# Nanobody variants against bacterial glucose-6-phosphate isomerase

The target is a bacterial glucose-6-phosphate isomerase, possibly a single domain of it.

Target sequence: MASEPKVTDLQKDGKYQPILEGAPQTCGMRSGRVRLEKGETCGEHSTKSHEETLVFLAGSGQALLGEDRKPYEVGEGKVCYIPPHTLHDIKNTGKTPLVYIFCVAPVQEELEDKQ

Starting nanobody, numbered sequentially along the chain: QVQLQESGGGLVQAGGSLTLSCAVSGLTISKYAVGWFRQAPGKEREFVAAISWSGGKTYYTDSVKGRFTISRDNAKNTVFLQMNSLKPEDTAVYYCAAERDSEGFNAYMQAFMDYWGQGTQVTVSS

Co-folded model of the target and the binder:
């Protein structure tokens, strides 16, 4: 079915709030609000055939990016872009909740596997 | 198009049993981890159970351990949730969801799901 415009309040509580759940609700974009407590991680994962942006709303932590799991400081006021096929994890290294919104969009892979 | 279709919901008395099915089309489920989630009125959607793509690992939220069993039948491209000893607090809309190539499960796995079903209502009367 066709996608509809949507405005959603961000909830203050809970570990996860779905915002956009992908097709068929959208054309492919998924989004959610994640709230990590002290010491928690979202779980190591690859972007696979998606690209991803994270918008950090509160707290501080690290994004562990790539095969080397290189740490990048993240937190309130930061935006993080993660290209396709990139291993990543987000860790709350601060003392207050780390809150961010993720948005992923599918990318069209070419018929050939490589360039 | 990928579709996940839940079935098997309904009204059941406390102490009873139901088997939920998640039939999948448009992808081959053997490459996917599948999870069951539920949402009661006025509550957040919460994790219930998951099974790894290999079938070697299963995970359950504490409130359903010993009562619910997740399983997969790759030949039928279907995942099941056997729910026994049902309680009124199990009343919710149950959703299945799938994520490619996952072996790890935690409280945030909803964020990794690539595809979601439409949900099936389970109502447990006292």

Nothing here is measured: every structure and every effect on binding is a computed prediction.

## E99M/D114S

E99M/D114S is predicted to be unfavorable for binding. Both sites lie in the binder's CDR3, where E99 hydrogen-bonds to target H45 and D114 forms salt bridges with target R30 and K48. The variant has no reliable pose, plausibly because it removes negative charge facing a basic patch.

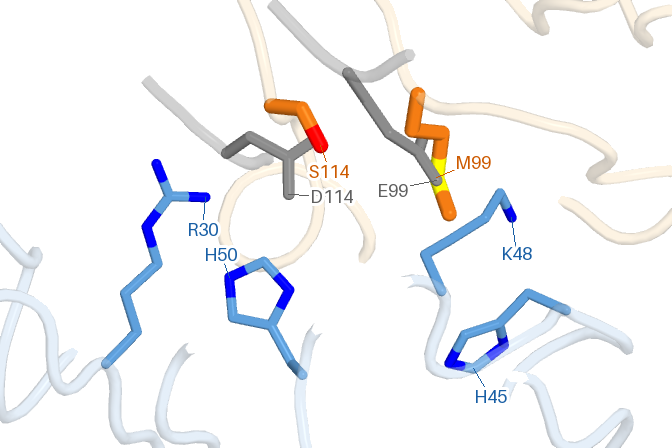
E99M/D114S near target R30, H45 and K48, with old side chains gray, new ones orange and target residues blue. Each close-up shows one of several predicted models, with close polar atoms joined by dashes; the discussion ignores those that don't recur across predictions.

## F112Q/D114Y

The F112Q/D114Y mutant looks like a step backward in predicted binding. In the working design, CDR3 residue F112 rests against target C42 and H45. Glutamine makes that position polar while tyrosine removes the charge at 114, and either could explain why the binder cannot be placed with confidence.

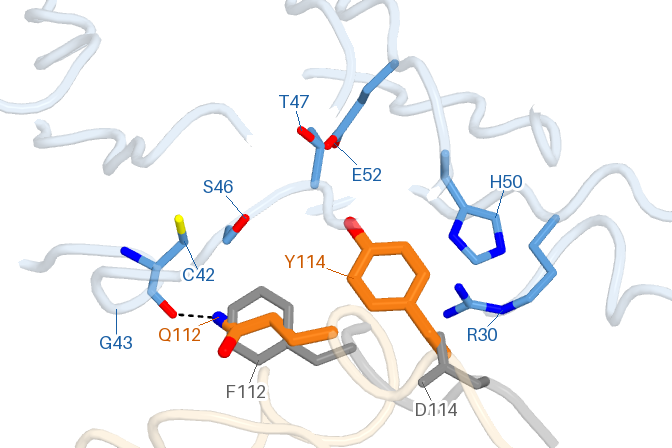
F112Q/D114Y near target R30, C42 and H50.

## N106S/F112L

Next to the working design, N106S/F112L is expected to bind worse. N106, also in CDR3, hydrogen-bonds to the backbone of target C42. Serine may be too short to do the same, and leucine changes the shape presented to target C42 and H45. The pose is too uncertain to tell which matters.

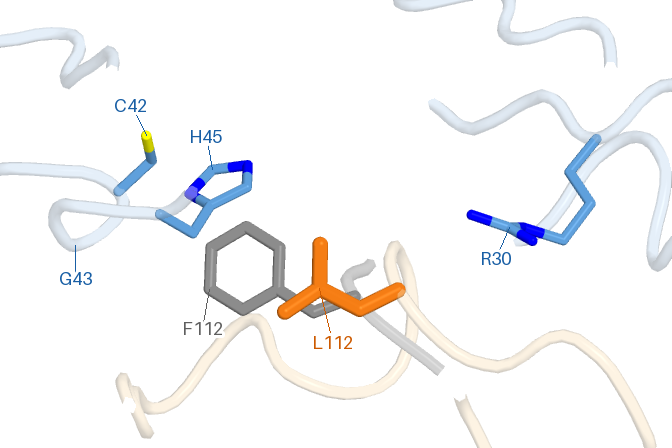
F112L beside target R30, C42 and H45.

## E99D/A107S

E99D/A107S leaves the binder's modelled hold about as it was. The shorter acid at 99 trades its contact with target H45 for a salt bridge to target K48, perhaps an even exchange. At CDR3 position 107, serine only grazes target K15, as alanine does. The working design stays unchanged.

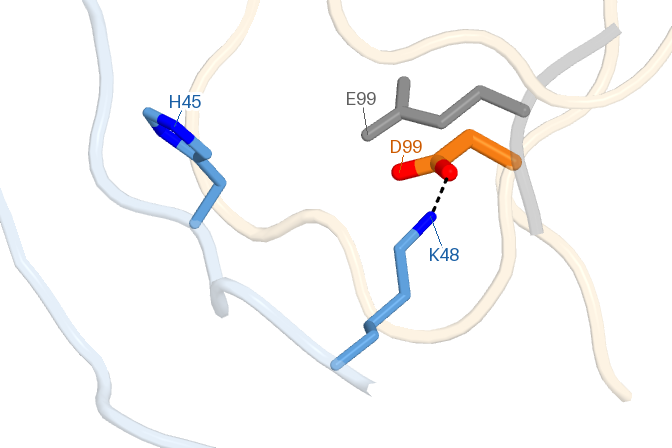
E99D with target H45 and K48.

## Q110W/M113E

For Q110W/M113E, the predicted effect on binding is unfavorable. In CDR3, Q110 lies against target Y16, and M113 hydrogen-bonds to target R30 through its backbone, a bond that needs no acidic side chain. No dependable pose emerges; tryptophan may be too bulky, or glutamate may disturb the loop.

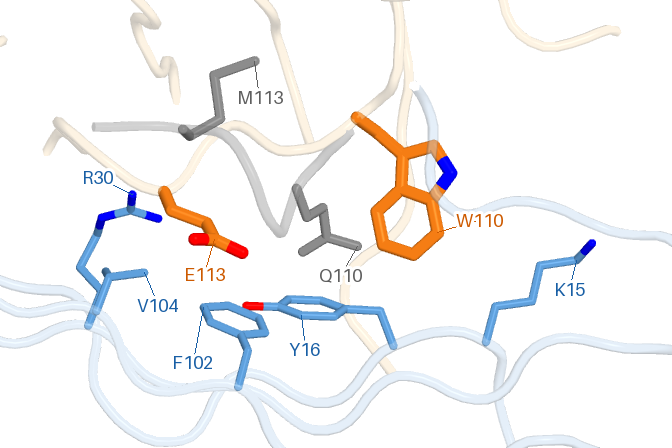
Q110W/M113E laid onto the earlier design's pose, near target Y16, R30 and F102.

## E99D/Q110R

E99D/Q110R looks like a loss in computed binding, and its placement is uncertain. Since E99D is tolerated alongside A107S, suspicion falls on the arginine, which puts a long, charged side chain where Q110 meets target Y16. That remains an inference, as Q110R is not tested alone.

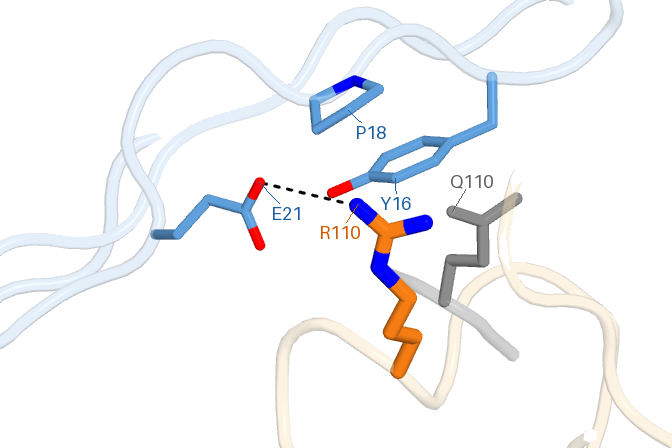
Q110R near target Y16, P18 and E21.

## N106S/F112I

The N106S/F112I variant is predicted to bind less well than the working design. It again gives up the asparagine that bonds to the target's C42 backbone and the ring beside target H45, and yields no trustworthy pose. Because this variant and N106S/F112L share the serine, neither shows that an aliphatic residue at 112 is itself harmful.

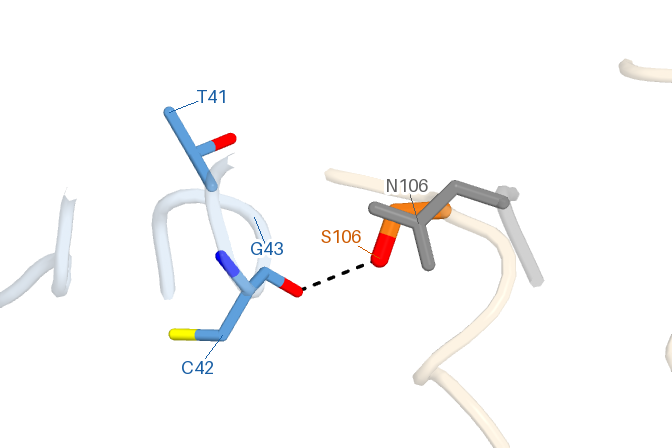
N106S beside target T41, C42 and G43.

## E99A/F112M

E99A/F112M loosens the predicted hold on the target. Both original residues touch target H45. Alanine cannot replace the glutamate's hydrogen bond, and methionine is more flexible than the phenyl ring. Changing both partners of the histidine at once may be why the binder finds no clear position.

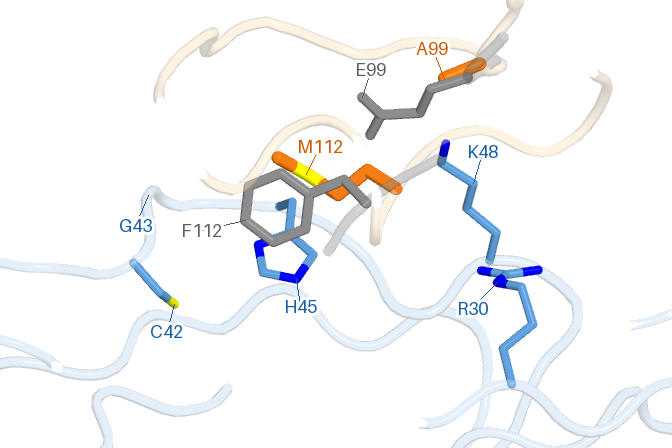
E99A/F112M near target C42, H45 and K48.

## A111Y/D114E

A111Y/D114E is computed to be unfavorable for binding. A111, in CDR3, nestles against target Y16 and F102 while its backbone bonds to target R30. Glutamate preserves the charge at 114, so crowding by tyrosine seems the likelier cause, though there is no reliable pose to confirm it.

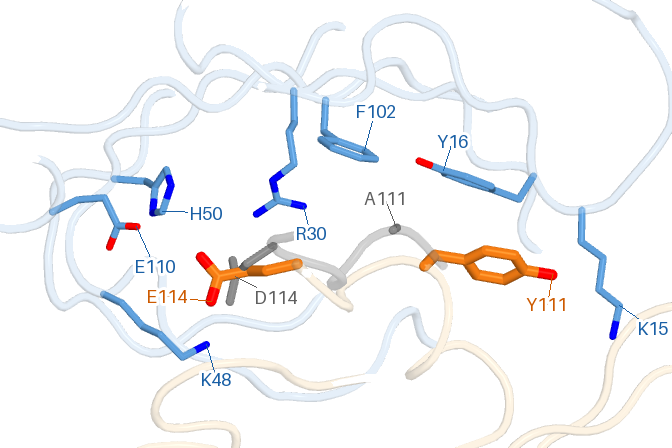
A111Y/D114E near target Y16, R30, K48 and F102.

## Y108R/F112Y

The Y108R/F112Y mutant looks like a setback for predicted binding. Y108, in CDR3, lies among target K15, V34, L36, E40 and C42, and hydrogen-bonds to target E40 and the R35 backbone. Arginine may fit that site poorly, or the added hydroxyl at 112 may interfere. The pose remains unresolved.

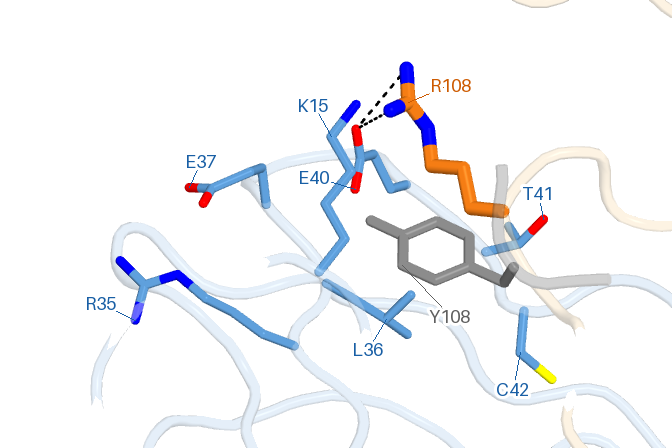
Y108R near target K15, L36, E40 and C42.

## A107I/Y108K

Next to the working design, A107I/Y108K is predicted to bind far better, and it becomes the new working design. The pose shifts. Where alanine only brushes target K15, I107 fits against target K15, Y16, V34 and C42, with a backbone-to-backbone hydrogen bond to C42. It thus takes over much of the surface that Y108 covered.

K108 occupies a different site. It runs along target Y16, C42, H45 and F102, hydrogen-bonds to H45 and forms a salt bridge with target E52. Lysine suits such a pocket, with a hydrocarbon stem for the walls and a charged tip for the acid.

Elsewhere, binder E99 leaves target H45, and binder N106 exchanges its hydrogen bond for packing against target C42 and G43. Framework residue E44 gains contact with target P18. The improvement probably reflects this rearrangement as a whole, and neither mutation can be credited alone.

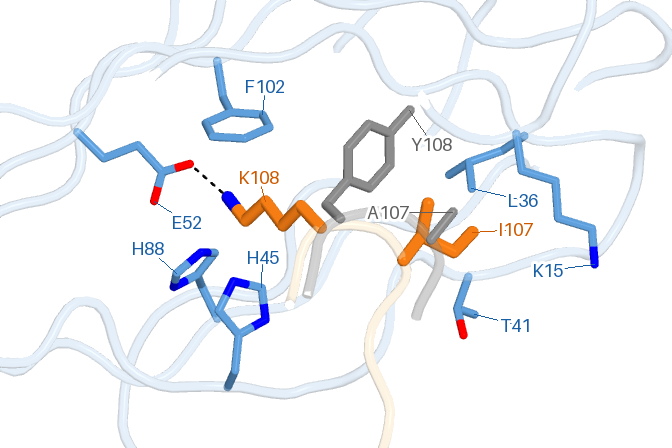
A107I/Y108K with the old binder laid onto the new pose, near target K15, H45, E52 and F102.

## K108N/D114M

K108N/D114M leaves the modelled hold looser. Asparagine keeps the hydrogen bond to target H45 and contact with target Y16 and F102, but loses the E52 salt bridge and the packing against C42 and H45. Binder F112 gains contact with H45. D114 only skims target K48 in this pose and methionine makes no lasting contact, so a less well filled pocket at 108 is the likelier cause.

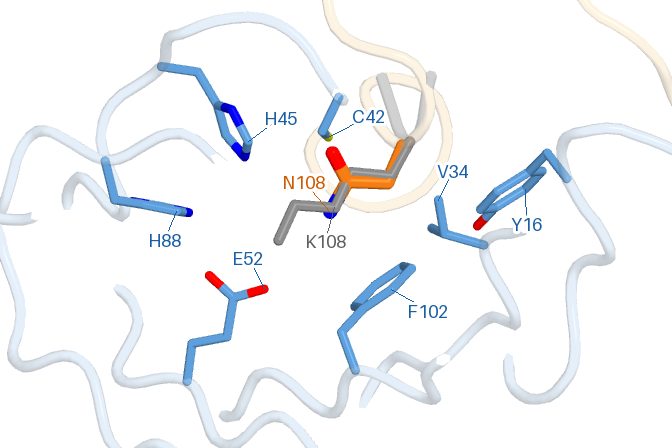
K108N among target Y16, C42, H45, E52 and F102.

## N106D/K108Y

The predicted effect of N106D/K108Y on binding is strongly unfavorable, and no convincing pose remains. Aspartate introduces a charge where N106 lies against target C42, G43 and H45. The restored tyrosine may be too large for the lysine's pocket, while I107 now occupies much of its former site.

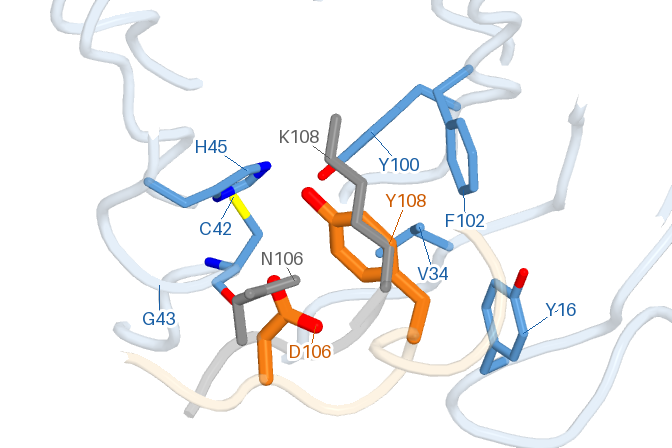
N106D/K108Y near target Y16, C42, G43 and H45.

## D101K/F112L

D101K/F112L looks like an improvement in predicted binding, and both mutations join the working design. In the shifted pose, F112 sits against target T47 and V104; leucine instead settles against target H45. CDR3 position 101 makes no persistent contact with either residue. Leucine is therefore the more direct explanation, although the charge reversal could act indirectly. F112L fares worse with N106S in the starting design, so its value may depend on context.

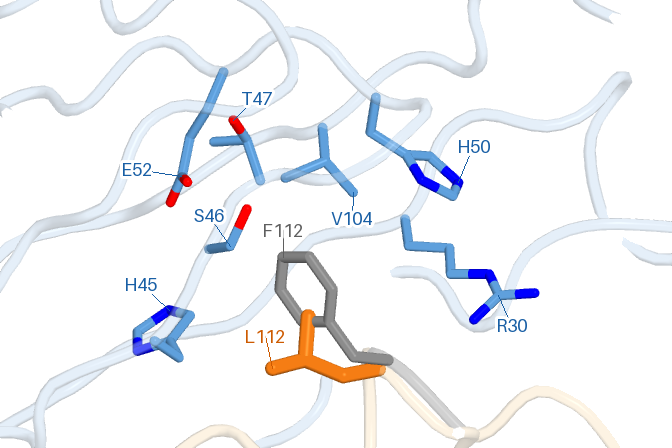
F112L near target H45, T47 and V104.

## L27H/E99Y

Compared with the working design, L27H/E99Y is expected to bind worse. E99 now forms a salt bridge with target K48, which tyrosine replaces with a hydrogen bond and packing, and binder N106 loses contact with target H45. Losing the charge pair may be the cost. Position 27, in CDR1, stays off the target, but could affect the binder's own structure.

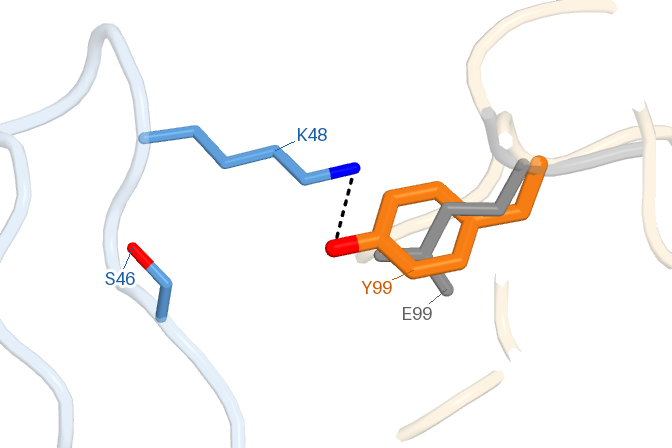
E99Y beside target S46 and K48.

## R100N/F105L

R100N/F105L weakens the predicted hold. Of these CDR3 positions, 100 keeps its backbone hydrogen bond to target K48, and 105 still makes only glancing contact with target C42 and G43. The contacts do not explain the decline.

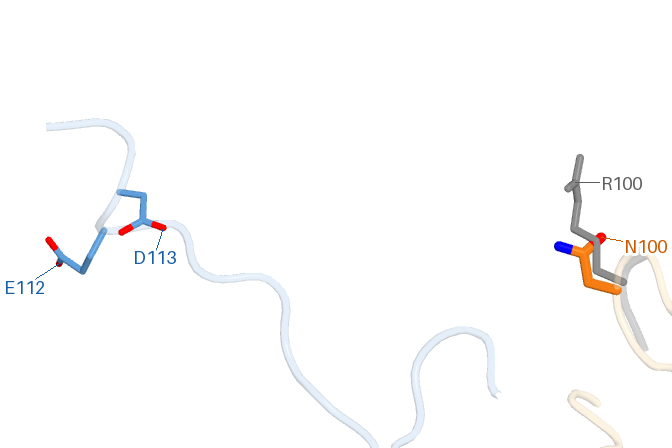
R100N with target E112 and D113.

## G26Q/K108V

G26Q/K108V is predicted to be about neutral for binding and is not carried forward. Position 26, in CDR1, has no stable target contact before or after. Valine retains the packing against target Y16, C42, H45 and F102 without the lysine's hydrogen bond or salt bridge, while binder N106 loses contact with C42. Together with K108N, this suggests that nonpolar filling of the pocket matters more than charge.

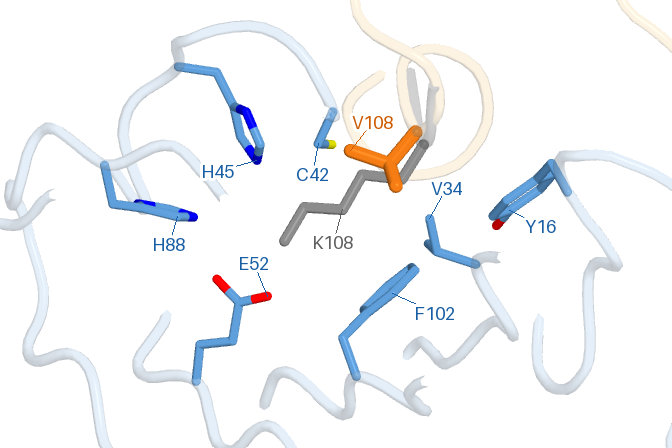
K108V among target Y16, C42, H45, E52 and F102.

## L27I/L112I

The L27I/L112I mutant looks like a large step backward in modelled binding. Isoleucine at 112 still touches target H45, and position 27 remains away from the target, so the contacts leave the drop unexplained. Branching close to the backbone could strain either loop, and the effects cannot be separated.

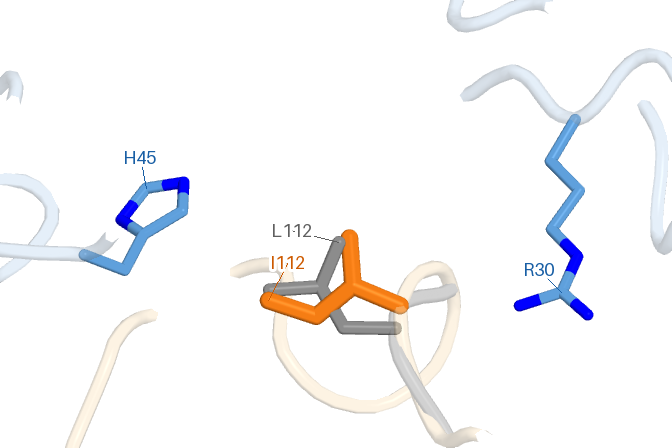
L112I near target R30 and H45.

## The resulting design

The best design overall carries D101K/A107I/Y108K/F112L. It is predicted to bind far better than the starting nanobody, with moderate confidence in the modelled interface.

Final sequence: QVQLQESGGGLVQAGGSLTLSCAVSGLTISKYAVGWFRQAPGKEREFVAAISWSGGKTYYTDSVKGRFTISRDNAKNTVFLQMNSLKPEDTAVYYCAAERKSEGFNIKMQALMDYWGQGTQVTVSS

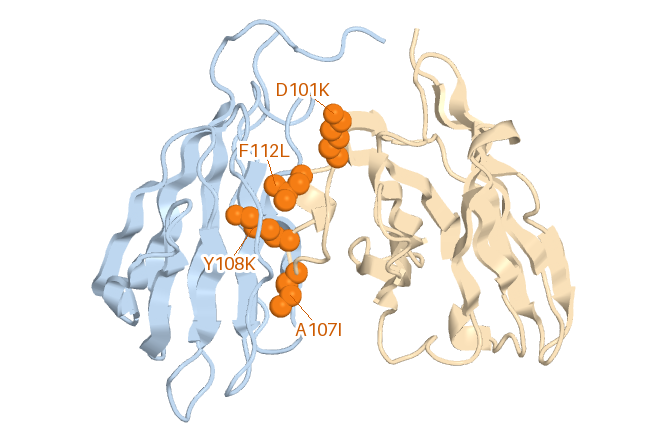
The whole final complex, with the target pale blue, the binder pale orange and side chains that differ from the start as orange spheres.

## What the target wants from a binder

The predictions favor a CDR3 that fills the surface around target Y16, V34, C42, H45 and F102. Binder positions 107 and 108 are central. Isoleucine at 107 supplies hydrophobic bulk and pairs its backbone with target C42. Position 108 appears to need an aliphatic surface: lysine also reaches target E52, but the valine variant does about as well.

Around this core, the models favor leucine at 112 against target H45, an acid at 99 for target K48, neutral N106, Q110 against target Y16 and a small residue at 111. The backbones of binder 111 and 113 bond to target R30, and that of 100 to target K48. Framework R45 pairs with target E21, though binder E44 sits close to the same acid.

The predictions argue against asparagine or tyrosine at 108 once I107 is present, aspartate at 106, isoleucine at 112, bulky residues at 110 or 111, and removing the charge at 99. Binder L27, R100 and F105 are also best left alone despite their limited contacts. Each warning rests on paired mutations, so it applies most firmly to the combinations described.